# Mutating a minibinder against a Salinisphaera phosphohydrolase

This site on a phosphohydrolase from an unclassified Salinisphaera posed a mixed chemical problem. Aromatic and aliphatic side chains, which favor burial, lay beside arginines, which need water or polar partners. A binder had to accommodate both on one surface.

The target sequence, possibly one domain of the protein: MSGANATVDAILDEWRDALGAAHDPYRNHAQRVFHLARAHAGDERTLAVAAAFHDLGIWSDGTFDYLEPSVGRAADWLSDRGESSRLAAVAALIRFHHKLTPYRGPHAAAVEAFRRADLADVSMGLIPGGLSRRDYRALRRRFPYLGFHRLLVRLTWREFRRRPLRPLPMLRW

The starting 73-residue minibinder: MDEIEKLIREAAKYPGPGYSSFVFIALIAEFGLDPTDLKHLEKLYKAAKKYADYPHFKPFLKLIEEAIKRAKQ

Folding the sequences together gives this model.
């Protein structure tokens, strides 16, 4: 087990109060995204930090427009540890993880691995994410969903009712 | 199923992939389906095909077909 698993957990433990009942489902989602992405990208600490923070703004800042708040929380965490040199990569991973077309900017290989990893997990494996079907099923046994996708449906439905013309602002073309 | 059809009708009012993604995640989650399991994929496909006339769902039908092919391998 890599130290990067522990990094995801350590970050999300700091946010238990904000996450509440969402802590365990989100933590397991973040771990699944990390493990999906690491199969195809090399810097595991950068991936782990991005995985922990990538959706955190939903709860830390109470908004479905969470990409920049999530980057901000990651930036603070990195700065407190003298790791601001990782910020450009972590920010790119977070900002573009919902991009629906390939990303071609700085850190492209990591961003693509992370973007595909998140799509695979959010789709419950309908979209392949870089692990075999067998290995993804094993990953789900290790980090069960714990109702995460039903939670996402509830949050999305609430946003539909609140902002029917732009309910999913985090999706990018 | 009435709730799912209500969601589909609401989603059909709005263009873009966000609404079809929401509907398909809701279908999978609400019925406890596993889109890596062939039997569940076939059930999902049968249900989703009823809504093939909604333009947002054609890409999802293709994704389900591709997942079925992968599950048979």
């Amino acid at each position: 087990m890599s130290g990067a698993n522990a990094t995801v957990d350590a970050i999300l433990d700091e946010w238990r109060d904000a996450l509440g009942a969402a802590h365990d489902p989100y933590r397991n989602h973040a771990q699944r995204v990390f493990h999906l992405a690491r199969a195809h990208a090399g810097d595991e600490r950068t991936l782990a930090v991005a995985a922990a923070f990538h959706d955190l703004g939903i709860w830390s800042d109470g908004t479905f427009d969470y990409l920049e708040p999530s980057v901000g929380r990651a930036a603070d965490w990195l700065s407190d540890r003298g790791e601001s040199s990782r910020l450009a990569a972590v920010a790119a991973l977070i900002r573009f993880h919902h991009k629906l077309t390939p990303y071609r900017g700085p850190h492209a290989a990591a961003v693509e691995a992370f973007r595909r990893a998140d799509l695979a997990d959010v789709s419950m494996g309908l979209i392949p994410g870089g692990l075999s079907r067998r290995d993804y099923r094993a990953l789900r046994r290790r980090f069960p969903y714990l109702g995460f996708h039903r939670l996402l449906v509830r949050l999305t439905w609430r946003e539909f009712r609140r902002r029917p013309l732009r309910p999913l602002p985090m999706l990018r073309w | 199923m009435d709730e799912i059809e209500k969601l589909i009708r609401e989603a059909a009012k709005y263009p873009g992939p966000g609404y079809s993604s929401f509907v398909f995640i809701a279908l999978i989650a609400e019925f406890g389906l596993d889109p890596t399991d062939l039997k569940h994929l076939e059930k999902l496909y049968k249900a989703a095909k009823k809504y093939a006339d909604y333009p947002h769902f054609k890409p999802f039908l293709k994704l389900i077909e591709e997942a079925i092919k992968r599950a048979k391998q």

All structures and binding effects described here were inferred by computation, and none was observed experimentally. Each mutant was made from, and compared with, the best design so far, called the incumbent. Mutations were always in the binder, and every residue numbered above 73 belongs to the target.

## The binder's central loop and neighboring helices

D37Y was predicted to weaken binding greatly. The binder's D37 had only grazed target R137, yet with tyrosine there the complex could not be modelled with confidence. Losing an acid near several arginines, or adding bulk to the loop, may have mattered, but so marginal a contact did not explain the result.

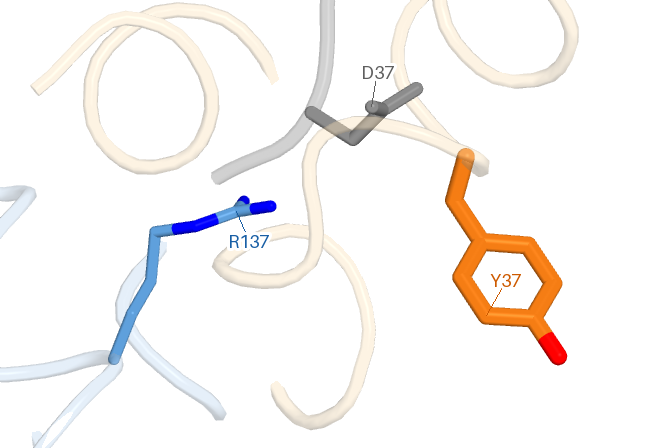
D37Y laid onto the earlier design's pose near R137, with the old side chain gray, the new one orange and target residues blue. These views use one predicted model apiece and draw its polar contacts as dashes; the text follows the consensus of the predictions, so the two can differ.

I25V, in helix 2, left the modelled interaction essentially unchanged. Isoleucine had rested against target S123 and M124, whereas the shorter valine met V122 and H149. Alternative packing apparently made up for the missing carbon, and the incumbent kept I25.

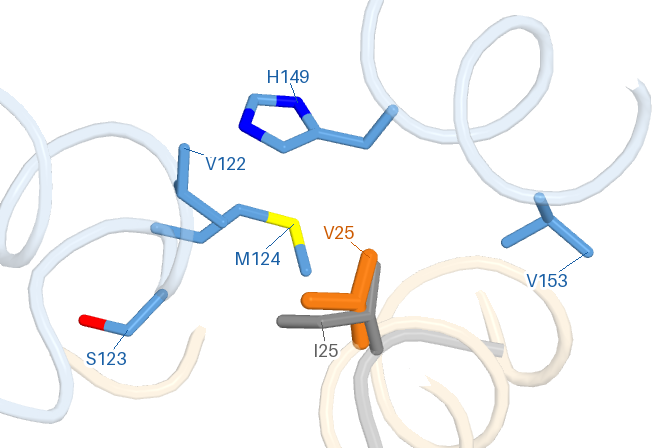
I25V with target V122, S123, M124, H149 and V153.

With P17M and D34Q together, the modelled interaction became much weaker. P17, in helix 2, had lain against target W173, while D34, in the loop, had formed salt bridges with R137 and R140. The mutant had no reliable docked position. Methionine removed a backbone constraint and glutamine removed a charge, so either could have been responsible.

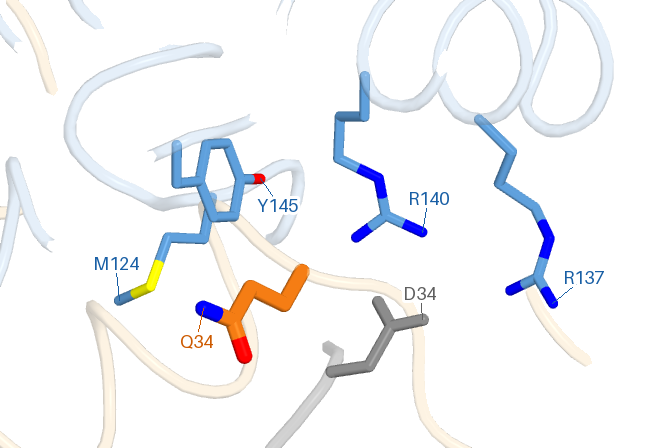
D34Q laid onto the earlier design's pose, with target M124, R137, R140 and Y145.

L63V made no appreciable difference to predicted binding. Leucine in helix 4 had contacted target I127, and valine touched both L126 and I127. This greasy patch seemed to accept either branched side chain, and L63 stayed.

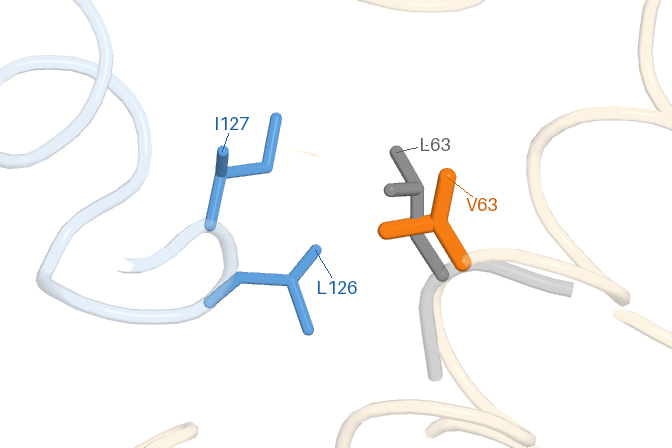
L63V beside target L126 and I127.

T36D was predicted to strengthen binding, and this mutant became the incumbent. The loop threonine had packed against target G125, Y136 and R137 and hydrogen-bonded with R133, R137 and R140. Aspartate formed salt bridges with all three arginines, suggesting that a full negative charge suited the cluster better than a hydroxyl.

The binder also shifted. Near its N-terminus, D2 and E3 paired with target R150 and R154, and I4 settled against R150. Meanwhile D34 lost its bridge to R137, I25 left S123, and P35 left M124. The gain may therefore have extended beyond the new carboxylate's own contacts.

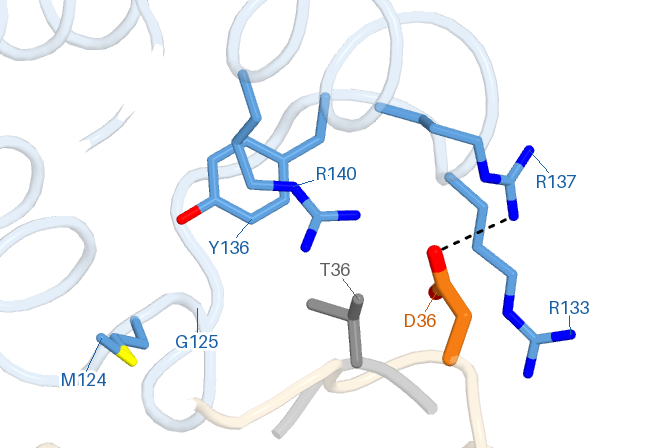
T36D among target M124, G125, R133, Y136, R137 and R140.

The combination of L33N and R70Y weakened predicted binding. L33, in the loop, had covered target M124 and L126, but asparagine only brushed M124 and R140. R70, in helix 4, had hydrogen-bonded to the L126 backbone, packed against P128 and made a backbone hydrogen bond to R133; tyrosine merely leaned on R133. P35 also lost G125 and Y136. Both mutations gave up contacts, and their costs could not be separated.

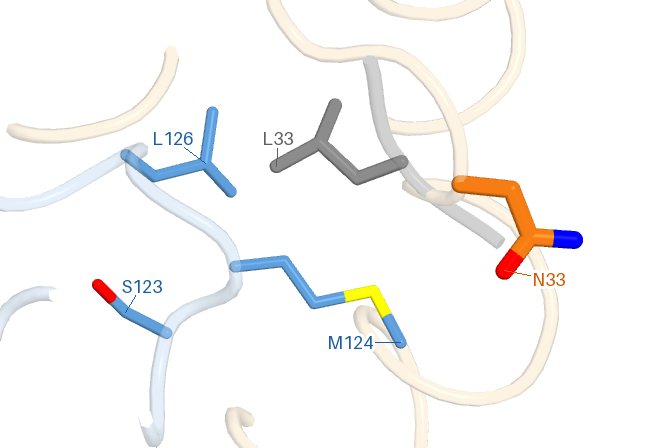
L33N near target S123, M124 and L126.

## The aromatic face and the binder's N-terminus

E10A with F22A was predicted to weaken binding sharply. F22, in helix 2, had nestled among target V153, T156, W157 and F160, while alanine scarcely reached T156. In helix 1, E10 had lain against W157, and A10 met F160 instead. New contacts from K6 to W157 and Y14 to P164 evidently did not compensate, and D2, E3 and I4 lost their hold on R150 and R154.

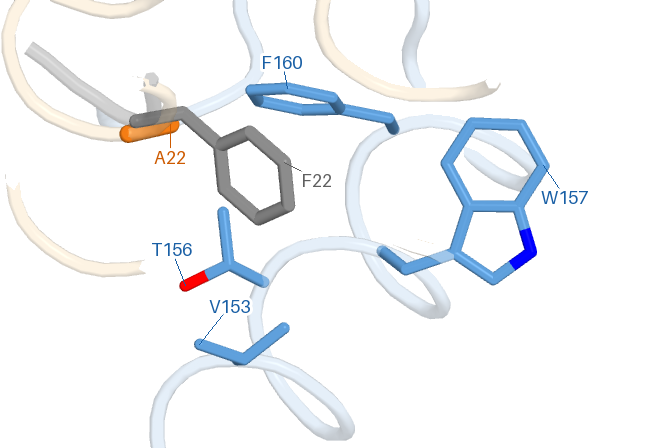
F22A with target V153, T156, W157 and F160.

F22Q alone also made the modelled interaction much weaker. Glutamine retained only T156 of the ring's partners, and both the D2–R150 salt bridge and the hydrogen bond from Y19 to the target's P164 backbone disappeared. Replacing F22 was thus costly by itself. Both substitutions fitted the inference that this patch needed a broad nonpolar surface.

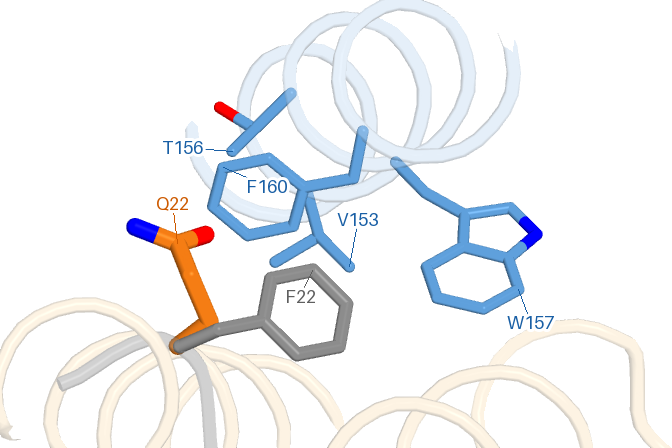
F22Q against target V153, T156, W157 and F160.

Pairing I4D with D34P brought a large drop in predicted binding. I4, in helix 1, had packed against target R150 and V153, and D34 had bridged to R140; neither replacement kept a stable contact. P35 regained M124 but left Y136, while D2 lost R150 and L33 lost L126. An acid placed near arginines was evidently not always useful, although the proline could equally have caused the decline.

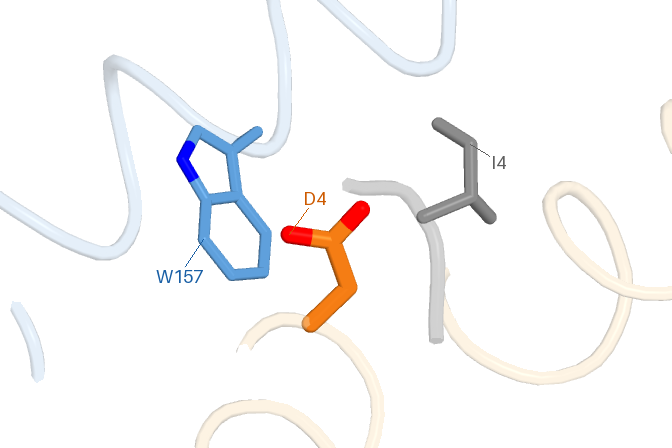
I4D, with the old binder laid onto the new pose and target W157 drawn.

## The edges of the interface

After I64V, the modelled interaction was about as strong as before. Both side chains, in helix 4, only skimmed target L126, so there was probably little to lose. The incumbent retained I64.

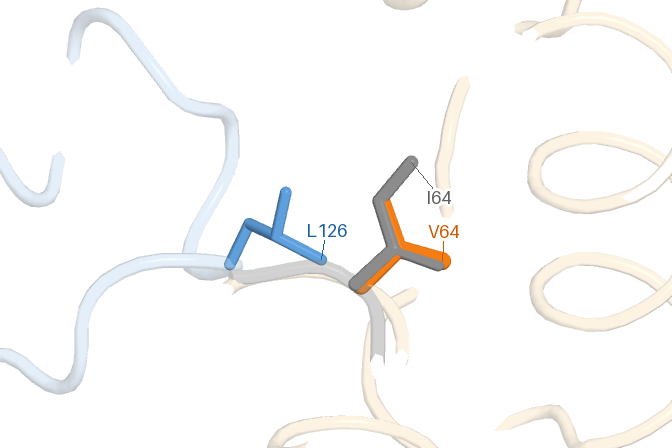
I64V near target L126.

G18E strengthened the modelled interaction and was carried forward alongside T36D. Glycine in helix 2 had hardly reached target F160 and L168. Glutamate packed against P167 and L168, and binder A11 gained contact with W157. No salt bridge appeared, so the benefit plausibly came from the side chain's methylene groups, or from a steadier helix once glycine was gone.

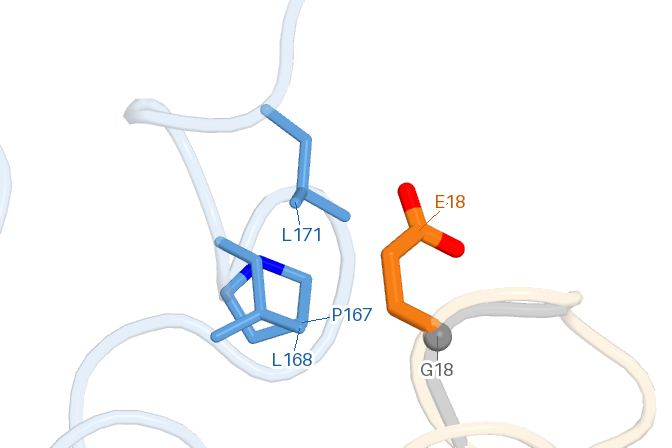
G18E beside target P167, L168 and L171.

Predicted binding fell when F24Y was combined with L63A. Position 24, in helix 2, contacted target L126 with either ring. Alanine at 63 largely gave up leucine's packing against I127, and E3 lost contact with R154. Since valine had been tolerated, alanine may have been too small, but an unfavorable placement of the new tyrosine hydroxyl was also possible.

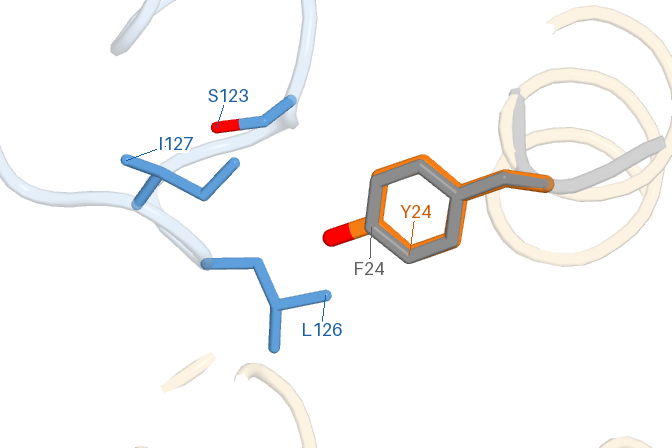
F24Y with target S123, L126 and I127.

## Helices 1 and 2 along the target's W157 helix

A26I was predicted to weaken binding severely. Both residues touched target V153 from helix 2, but with isoleucine, D2, E3 and I4 lost contacts with R150 and R154. The larger side chain probably acted as a wedge where a methyl group had allowed close approach.

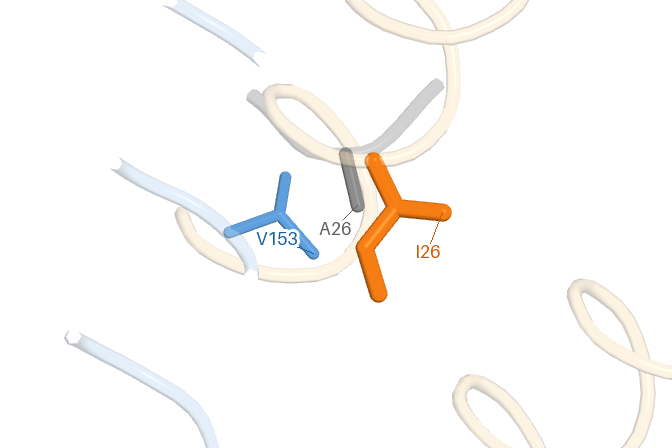
A26I against target V153.

The modelled interaction grew stronger with L7H and E30L, and both entered the incumbent. Leucine at 7, in helix 1, had packed against target W157; histidine kept that packing and added a hydrogen bond. In helix 2, E30 surrendered its salt bridge to R150 for a leucine that made only glancing contact. The new hydrogen bond was a plausible source of the gain, though neither mutation was tested alone.

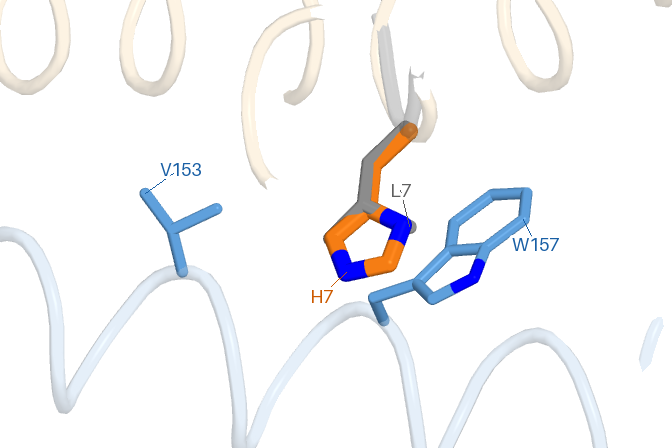
L7H near target V153 and W157.

I25L together with the reversion L30E was predicted to weaken binding. Position 25 moved from target V122 to L152 and V153, while E30 recovered the R150 salt bridge. Binder A11 lost W157, and A67 lost L126. Leucine's different branching may have disturbed the fit, or glutamate may have been less suitable at 30; restoring the bridge did not guarantee a gain.

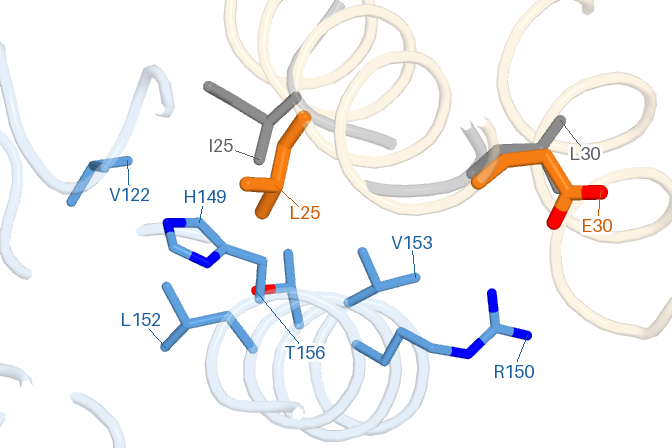
I25L and L30E with target V122, H149, R150, L152, V153 and T156.

A11Y and E18Y together left the modelled interaction far weaker. A11, in helix 1, had packed against target W157, whereas Y11 found no lasting partner. Y18 met F160 in place of glutamate's P167 and L168. H7 lost its hydrogen bond, F22 lost W157 and F160, and R70 came close to the like-charged R133. One or both added rings probably displaced the binder from the aromatic face.

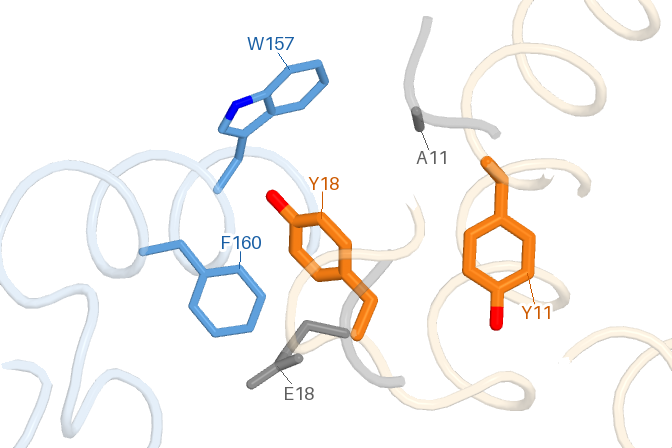
E18Y and A11Y, with the old binder laid onto the new pose and target W157 and F160 drawn.

## What the target favored

The best design carried T36D, G18E, L7H and E30L. Its interface was modelled with confidence, and it was predicted to bind much more strongly than the starting design.

Its sequence: MDEIEKHIREAAKYPGPEYSSFVFIALIALFGLDPDDLKHLEKLYKAAKKYADYPHFKPFLKLIEEAIKRAKQ

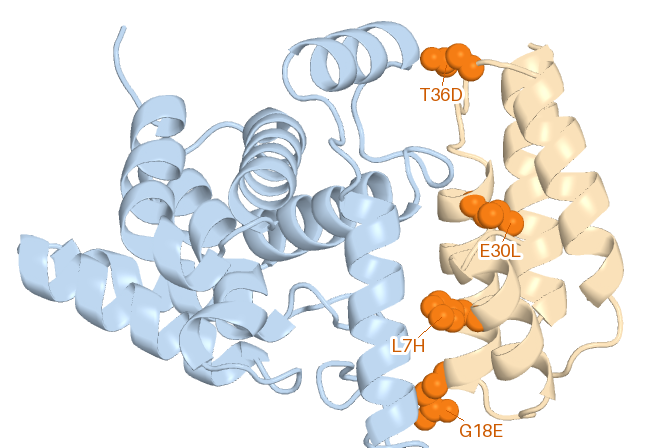
The whole final complex, with the target pale blue, the binder pale orange and side chains that differ from the start as orange spheres.

The predictions favored a large nonpolar ring at binder position 22, against target V153, T156, W157 and F160, and an acid at 36, facing R133, R137 and R140. They also favored alanine at 26, where helix 2 approached V153, and glutamate over glycine at 18, beside P167 and L168. Valine was tolerated at 25, 63 and 64.

Evidence from paired mutations was less direct. It supported histidine at 7 against W157, together with leucine at 30, and keeping hydrophobic I4 and L33, acidic D34, and R70 at the target's L126 backbone.

The predictions argued against a small or polar residue at 22, extra bulk at 26, tyrosine at 37, and tyrosines at 11 and 18 together. Overall, they favored close packing on the target's aromatic face, with negative charge placed precisely at its arginine cluster.